# Fitting an antibody to a staphylococcal monooxygenase

The starting design is an antibody Fv modelled against the antibiotic biosynthesis monooxygenase of Staphylococcus warneri, with its light chain supplying most of the interface. All structures and binding effects described here are computed, and none has been measured.

Target sequence: MEDKRLFYNQPGVVIKMKAKEGRGQELFDLCLKAKHLEELGIDDPTDWVLCRSDEDNDVLLAFEFFRSDEAKDNHYSKPSTEDETNEIMELLADIPQRIDTHIVYSSETEK

Starting design: VH: QVQLQQWGAGLLKPSETLSLTCAVYGGSLRDGSFSWIRQPPGKGLEWIGEISHSGRAHYNPSLKSRVTMSVDTSKNQFSLKVSSVTAADTAVYFCARKDLDQPSSEVWGKGTTVTVSS VL: QSVLTQPPSASGTPGQRVSISCSGSSSFLGRNFVWWYQQLPGTAPKLLIFLNNQRPSGVPDRFSGSKSGTSASLAISGLRSEDEADYYCAAGGLFGPGLVFGTGTKVTVL

Predicted complex (target, then binder):
Amino acid sequence: MEDKRLFYNQPGVVIKMKAKEGRGQELFDLCLKAKHLEELGIDDPTDWVLCRSDEDNDVLLAFEFFRSDEAKDNHYSKPSTEDETNEIMELLADIPQRIDTHIVYSSETEK
Amino acid sequence: QVQLQQWGAGLLKPSETLSLTCAVYGGSLRDGSFSWIRQPPGKGLEWIGEISHSGRAHYNPSLKSRVTMSVDTSKNQFSLKVSSVTAADTAVYFCARKDLDQPSSEVWGKGTTVTVSS
Amino acid sequence: QSVLTQPPSASGTPGQRVSISCSGSSSFLGRNFVWWYQQLPGTAPKLLIFLNNQRPSGVPDRFSGSKSGTSASLAISGLRSEDEADYYCAAGGLFGPGLVFGTGTKVTVL
């Protein structure tokens, strides 16, 4: 069965991360590497976008969309390794901000 | 600086509904994420739940069936209800706020003592 | 069962280093991040350490945190009388929501 993408009421998140001063590129590279290493399982995002803030080079925004609320909850419950934890700790200035969302309109839904 | 002031009924009988309110001063609900934490007498802390200014909440799974949190943006307040209380719900209840831009910046209320009679 | 175990008490004299352990299962603590809270007598908790070893603004650097596998530790160097308090570890995911608190440790300054 082909996965639906960017549909009405699709659950998602917006994640805002702040790197330590001058460490924004390292944080971006780490997040991008992590996204590319994800297996495309039922609990992983159907779509994702990583953005850098034009206001602050040390701020990164991630936009992620999931097949269901259950998939989203399972995805964020996945274990981290000690190495992954240590890498992100070295770069983060604070706890990431998470905003849970649902799509209310997408140009893809016009298809 | 942001400050929290909390209140609610302190003495309840079993099966009643606990209702607590926390008011935010020196800042807007829109700038924070809001939590309730409780501490039974002489015991440790237990996270109850967290709510955003839009009313989206997440609850401790062990309490989820009995807990409801809400916000009142017109009064700059958020609230906790715990239904069907028993003596096990006797505790000091704290409200807390994390700043959305800097979540490690936390402000806590002074606590409200709630006693459920046997 | 998600349980974070701490020693019930620890003590030291002014100027000494005191360490508090926080132990949990590999399925929970080994996969999550650690916070530490200080609770002075009769007051609300205060965040000392977040994300295993980071200090919020205003927390002195004599408080330090570490985490390895299923164990985390808070160290208080240069112990002072005002450090006499209860200390709680807590664990949770990087993206929330919520925390599981440890059993608590009473630190006494002799």

Numbering is sequential along each chain. In CDR-L3, light-chain F95 sits among target I15, M17, Y76 and P96, while light-chain L94 meets target I88, L92 and P96. Light-chain F33 lies against a target helix, and light-chain W35, F50 and L51 gather with heavy-chain P103 around target I95 in a loop. Heavy-chain S104 hydrogen-bonds to target D94, and heavy-chain D101 forms a salt bridge with target K16.

Each candidate is made from, and compared with, the working design, meaning the best so far.

## 1. Heavy-chain R30→S and R56→I, light-chain F95→Y

What happens when heavy-chain R30→S in CDR-H1 and R56→I in CDR-H2 accompany light-chain F95→Y in CDR-L3?

The set is predicted to be neutral, so the starting design stays. Heavy-chain position 30 has no steady contact either way, and I56 loses the arginine's contact with target D100. Light-chain Y95 lacks the backbone hydrogen bond to target R98 but keeps the phenylalanine's other neighbours, suggesting that either ring fits.

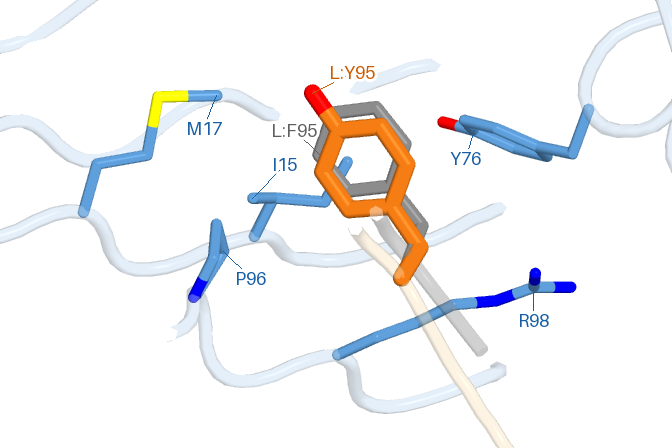
Light-chain F95→Y, with the old side chain gray, the new one orange, and target I15, M17, Y76, P96 and R98 blue. Here and below, any dashes link polar atoms that lie close in one sampled model; the text counts only contacts that most of the models share.

## 2. Light-chain R31→D

Does reversing a charge in CDR-L1 with light-chain R31→D matter?

The candidate ranks about the same and is set aside. Aspartate rests against target P79, as arginine does. This loop proline offers no charged partner, which may explain the indifference.

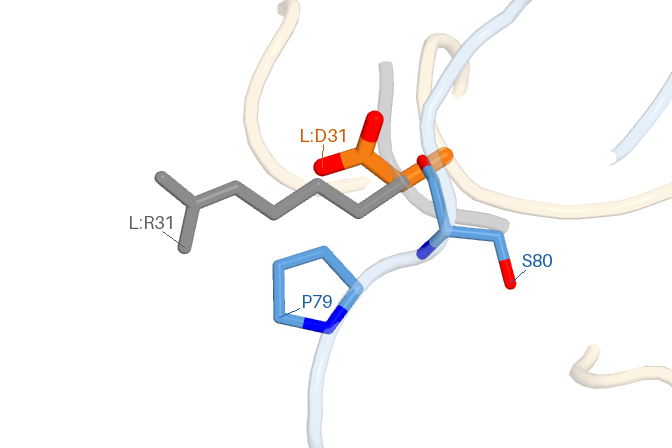
Light-chain R31→D beside target P79 and S80.

## 3. Heavy-chain L100→N

How does CDR-H3 respond to the more polar side chain of heavy-chain L100→N?

Predicted binding is essentially unchanged, and leucine stays. It lies against Q97 on a target strand, whereas asparagine only grazes that residue. The leucine contact therefore seems to contribute little.

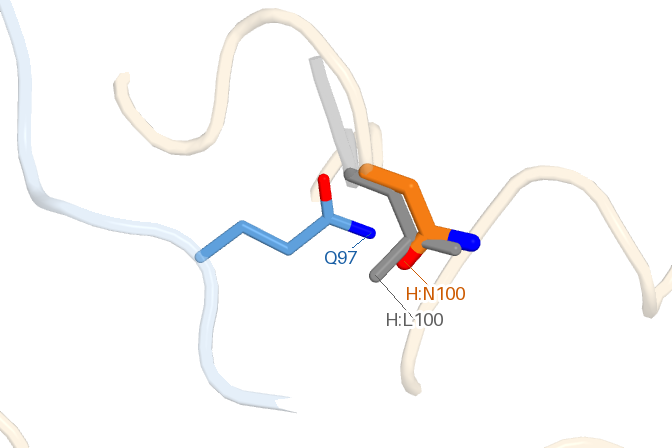
Heavy-chain L100→N beside target Q97.

## 4. Light-chain R31→Y

What does an aromatic ring do in CDR-L1, through light-chain R31→Y?

The mutation is predicted to be neutral and is not kept. Tyrosine gives up target P79 without finding a steady partner, and light-chain N53 loses contact with target M89. Neither contact appears essential.

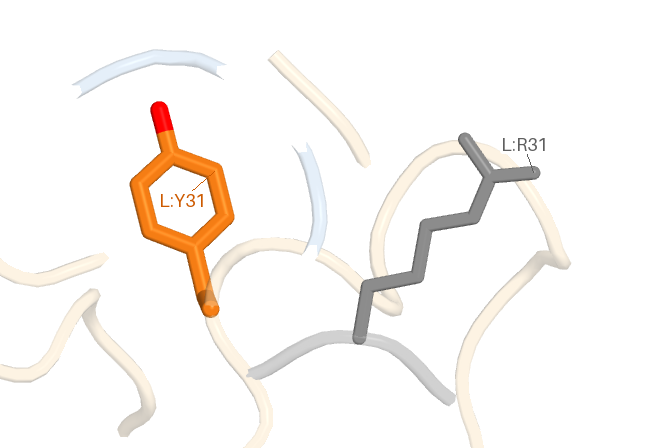
Light-chain R31→Y, with the old binder laid onto the new pose and no target residue near enough to draw.

## 5. Light-chain F33→V

What follows when light-chain F33→V shrinks a CDR-L1 side chain?

Predicted binding is stronger, and this becomes the working design. Phenylalanine contacts T85 and I88 on the target helix, while valine meets M89. Elsewhere, light-chain L51 gains target D94, light-chain Q54 hydrogen-bonds to the backbone of target L92, and target M89 trades light-chain N53 for L94.

Valine is a suitably nonpolar partner for methionine. The wider changes suggest that removing the bulky ring also lets neighbouring loops settle against the target.

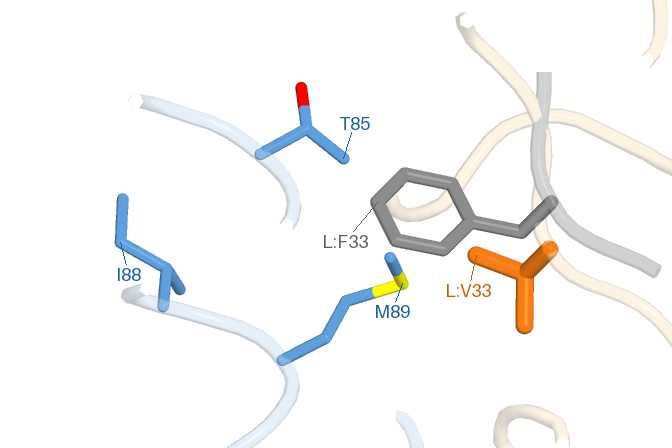
Light-chain F33→V with target T85, I88 and M89.

## 6. Light-chain N53→K

What is the effect of a positive charge in CDR-L2, from light-chain N53→K?

The candidate ranks level with the working design, which stands. Asparagine only brushes target E90, while lysine forms a salt bridge with it. Charged groups must shed water to pair, and that cost may cancel the attraction here.

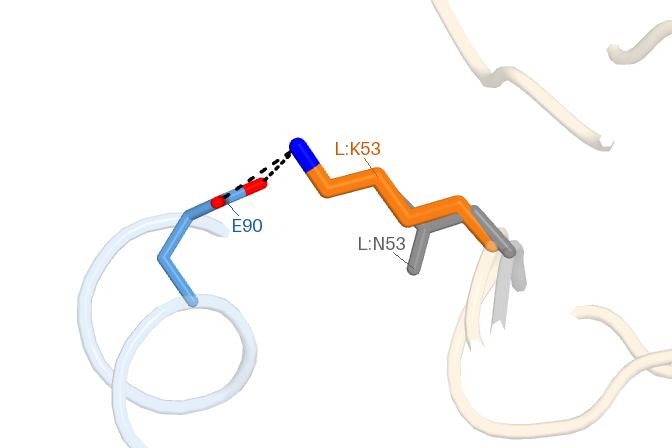
Light-chain N53→K beside target E90.

## 7. Heavy-chain L100→N and D101→E, light-chain R31→G

How do heavy-chain L100→N and D101→E in CDR-H3 fare with light-chain R31→G in CDR-L1?

Together they are predicted to be neutral, and none is retained. Heavy-chain N100 turns a faint contact with target Q97 into a backbone hydrogen bond. Heavy-chain E101 keeps the salt bridge to target K16 but loses the bridge and backbone bond to K18. Light-chain G31 exchanges target P79 for a backbone hydrogen bond to T85, and light-chain L94 leaves target M89. Gains and losses may offset each other.

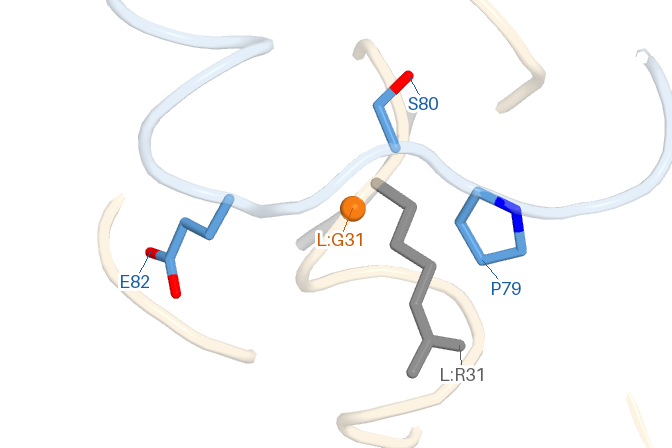
Light-chain R31→G with target P79, S80 and E82.

## 8. Heavy-chain H58→K

Does heavy-chain H58→K in CDR-H2 alter the prediction?

By the model, the candidate is about as likely to bind, so histidine remains. Histidine has no steady contact here, whereas lysine forms a salt bridge with target D100. However, lysine also approaches the positive target R98, and heavy-chain R56 loses target D100, which plausibly cancels the gain.

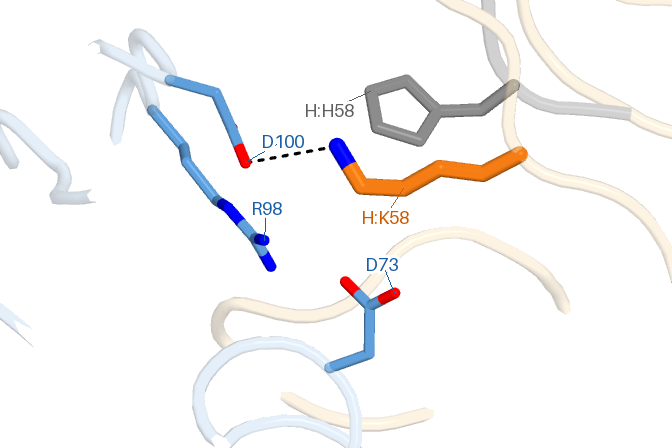
Heavy-chain H58→K with target D73, R98 and D100.

## 9. Light-chain N32→R, N53→K and G93→K

What if each light-chain CDR gains a positive charge, through N32→R, N53→K and G93→K?

The candidate ranks better, and all three mutations enter the working design. Light-chain position 32 has no steady contact before or after. K53 again bridges to target E90, and K93 just reaches target Y76 and S77, where glycine has no steady partner.

Since N53→K alone is predicted to be neutral, the gain probably involves the other mutations or the combination. The contacts do not settle which.

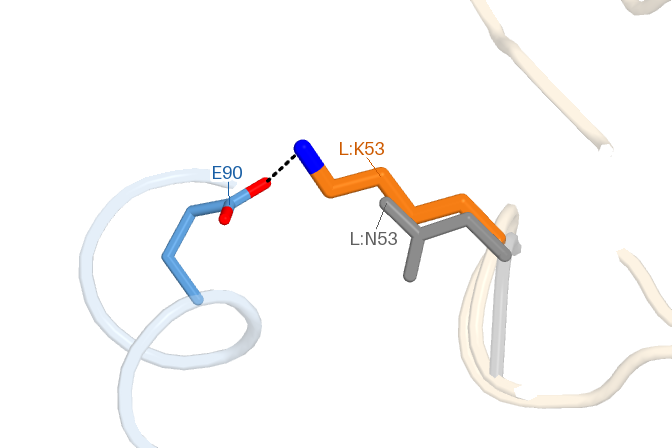
Light-chain N53→K near target E90.

## 10. Heavy-chain R56→Y, light-chain R31→D and V33→L

What comes of pairing heavy-chain R56→Y in CDR-H2 with light-chain R31→D and V33→L in CDR-L1?

The set is predicted to be beneficial and is carried forward. Heavy-chain Y56 rests on target D100, which the arginine no longer steadily reaches. Light-chain D31 moves from target P79 to S80 and hydrogen-bonds to its backbone, while the longer L33 spans target T85 as well as M89. Light-chain K93 gains hydrogen bonds to the backbone of target S77 and K78, although light-chain N52 and L94 lose target M89.

A closer fit along this loop and helix is plausible, but no single mutation can take the credit.

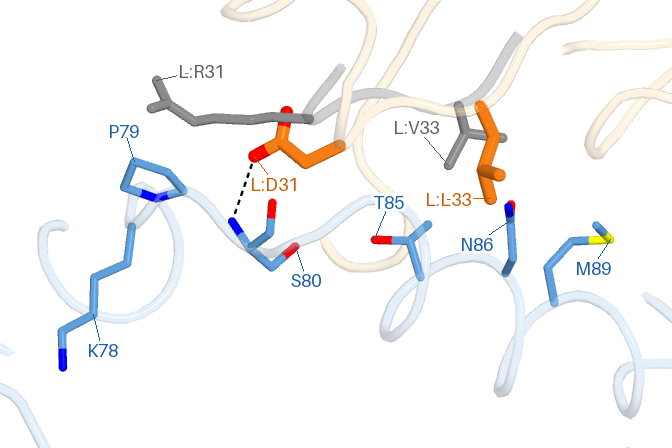
Light-chain R31→D and V33→L with target K78, P79, S80, T85, N86 and M89.

## 11. Light-chain D31→G, Q54→R and F95→E

How do light-chain D31→G, Q54→R and F95→E, one in each CDR, affect the design?

Predicted binding is far weaker, and the candidate is dropped. Light-chain E95 retains target Y76 but loses I15, M17, P96 and the backbone bond to R98. Light-chain R54 hydrogen-bonds to the backbone of target M89 as well as L92, but sits near the positive K20. Light-chain G31 still bonds to target S80, through its own backbone.

A carboxylate in a hydrophobic pocket is the likeliest cause, though that change is not tested alone.

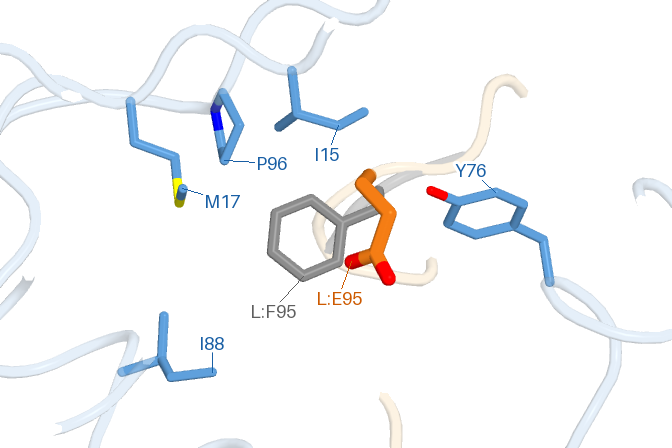
Light-chain F95→E with target I15, M17, Y76, I88 and P96.

## 12. Light-chain G30→R

What does a long, charged side chain do in CDR-L1, through light-chain G30→R?

The ranking hardly moves, and glycine stays. Glycine skims target T81 and E82, and arginine only skims E82, forming no salt bridge. Light-chain N52 regains target M89 without evident benefit.

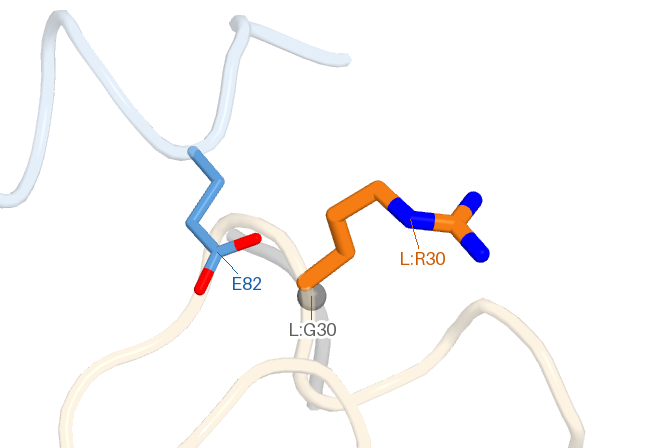
Light-chain G30→R beside target E82.

## 13. Light-chain G96→V

What does a branched, nonpolar side chain do in CDR-L3, through light-chain G96→V?

The candidate is more likely to bind, by the model, and becomes the working design. Glycine makes only glancing contact with target R98, whereas valine sits against target Y76. Heavy-chain H58 also gains a hydrogen bond to target D100. Valine probably extends the hydrophobic patch of light-chain L94 and F95, and it may also steady the loop.

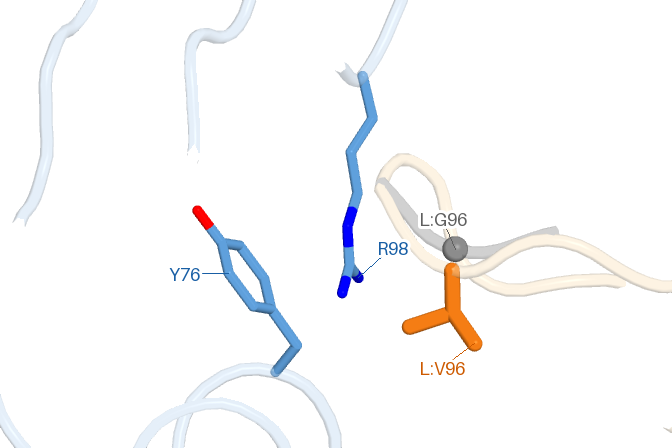
Light-chain G96→V with target Y76 and R98.

## 14. Heavy-chain L100→N

How does heavy-chain L100→N in CDR-H3 fare in the present working design?

It is again predicted to be neutral and is left out. Both side chains now only graze target Q97, so their difference in polarity has little apparent consequence.

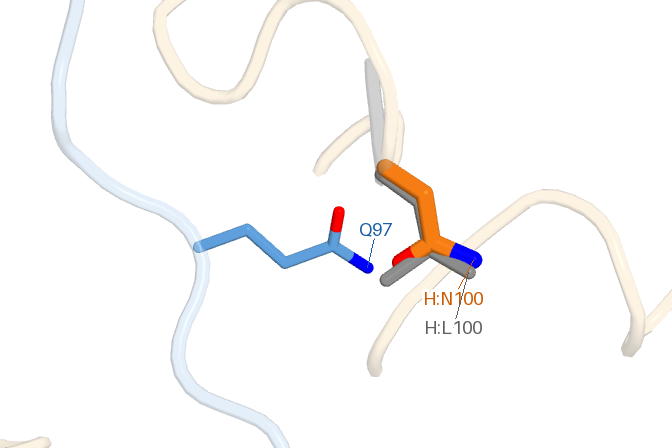
Heavy-chain L100→N near target Q97.

## 15. Heavy-chain D101→E

Does lengthening a CDR-H3 acid with heavy-chain D101→E matter?

Predicted binding stays about the same, and aspartate is retained. Either residue forms the salt bridge with K16 on a target strand, suggesting that the flexible lysine accommodates both lengths.

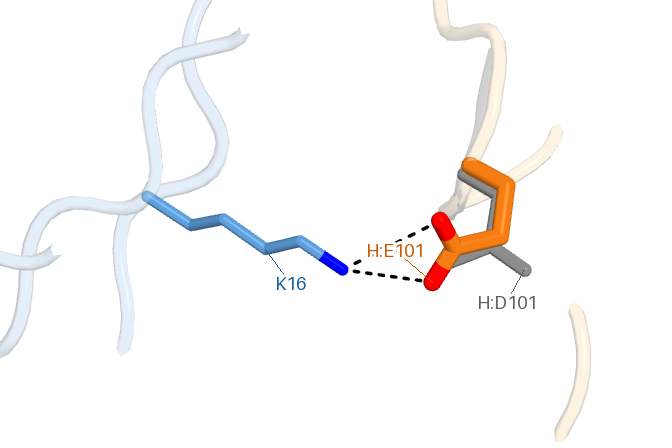
Heavy-chain D101→E beside target K16.

## 16. Heavy-chain Q102→Y, light-chain F50→Q and Q54→L

What results from heavy-chain Q102→Y in CDR-H3, with light-chain F50→Q in the framework and Q54→L in CDR-L2?

The set is predicted to be deleterious and is discarded. Heavy-chain position 102 stays marginal, brushing target K18 as well as D94. Light-chain Q50 keeps target I95 but replaces the ring's contact with D94 by a hydrogen bond, while heavy-chain S104 loses a hydrogen bond to that aspartate. Light-chain L54 touches target A93, but its side chain cannot make glutamine's bond to the L92 backbone.

Disturbing the hold on this target loop probably explains the result, although the mutations' shares cannot be separated.

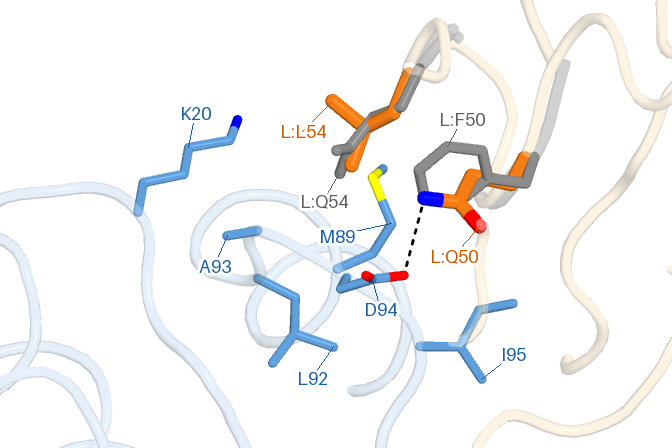
Light-chain F50→Q and Q54→L with target K20, M89, L92, A93, D94 and I95.

## 17. Light-chain D31→R, L33→F and V96→G

What happens when light-chain D31→R, L33→F and V96→G restore starting residues in CDR-L1 and CDR-L3?

The candidate ranks worse, so the working design stands. Light-chain R31 returns from target S80 to P79, and light-chain G96 loses target Y76. Light-chain F33 adds target I88 to T85 and M89, while light-chain L51 shifts from target D94 to L92. Hydrogen bonds from heavy-chain H58 to target D100 and from light-chain K93 to target K78 disappear.

Candidates 13 and 5 point to the lost valine and the restored ring as likely causes. Touching more residues need not mean fitting better.

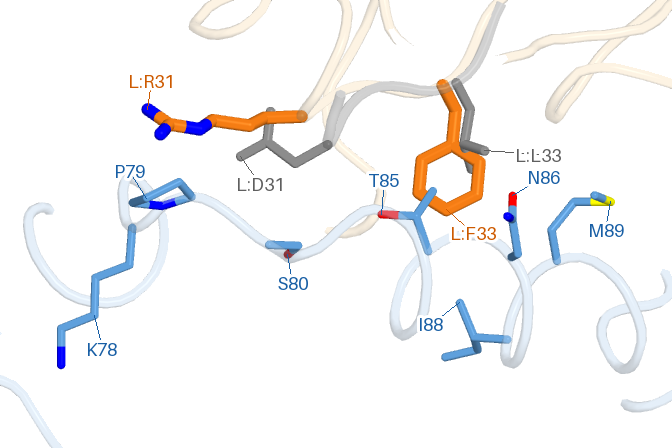
Light-chain L33→F and D31→R with target K78, P79, S80, T85, N86, I88 and M89.

## 18. Heavy-chain Q102→N, light-chain N52→D and L94→Y

How does heavy-chain Q102→N in CDR-H3 combine with light-chain N52→D in CDR-L2 and L94→Y in CDR-L3?

The candidate ranks far worse and is not kept. Before and after, heavy-chain position 102 only brushes target D94, as light-chain position 52 does target N86 and M89. Light-chain Y94 keeps target I88 and P96 but loses L92, and heavy-chain H58 loses its bond to target D100.

Tyrosine may be too bulky or polar for the leucine's site, but these modest contact changes do not fully explain so large a drop, and no mutation is isolated.

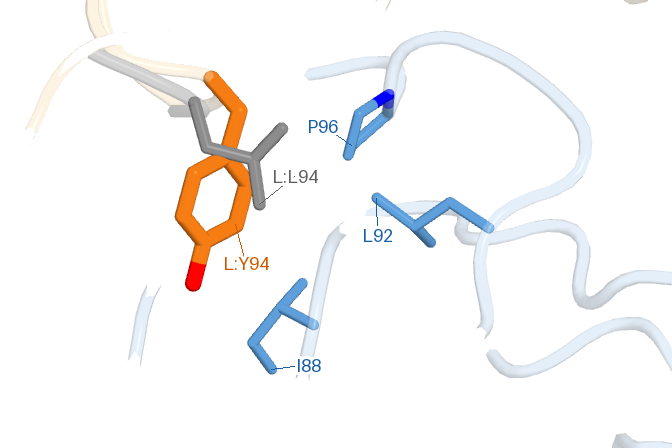
Light-chain L94→Y with target I88, L92 and P96.

## The final design and what the target wants

Candidate 13 is the overall best. It ranks far better than the start, and its interface is predicted with confidence. It carries heavy-chain R56→Y and light-chain R31→D, N32→R, F33→L, N53→K, G93→K and G96→V.

Final design: VH: QVQLQQWGAGLLKPSETLSLTCAVYGGSLRDGSFSWIRQPPGKGLEWIGEISHSGYAHYNPSLKSRVTMSVDTSKNQFSLKVSSVTAADTAVYFCARKDLDQPSSEVWGKGTTVTVSS VL: QSVLTQPPSASGTPGQRVSISCSGSSSFLGDRLVWWYQQLPGTAPKLLIFLNKQRPSGVPDRFSGSKSGTSASLAISGLRSEDEADYYCAAGKLFVPGLVFGTGTKVTVL

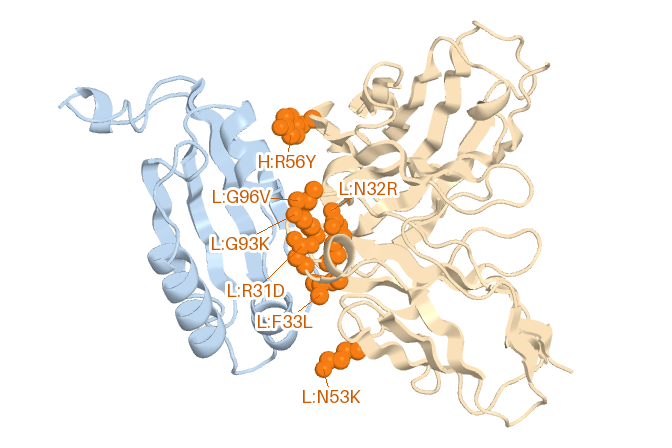
The whole final complex, with the target pale blue, the binder pale orange and side chains that differ from the start as orange spheres.

The predictions favor a hydrophobic CDR-L3: leucine at light-chain 94 against target I88, L92 and P96, an aromatic ring at 95 among target I15, M17 and Y76, and valine at 96 against target Y76. At light-chain 33, they favor valine or leucine over phenylalanine beside target M89.

Around the target's L92 to I95 loop, the favored design keeps nonpolar light-chain W35, F50 and L51 and heavy-chain P103, with hydrogen bonds from light-chain Q54 and heavy-chain S104. Heavy-chain Y56 and light-chain K93 add contacts, though both are supported only in combinations. Either acid serves at heavy-chain 101 opposite target K16, and heavy-chain 100 and light-chain 31 tolerate the substitutions tried singly.

On the evidence of combined mutations, the predictions argue against an acid at light-chain 95, tyrosine at light-chain 94, and replacing light-chain F50 and Q54 together. An added salt bridge alone brings no predicted gain here, and the single mutations that the predictions favor both adjust nonpolar fit.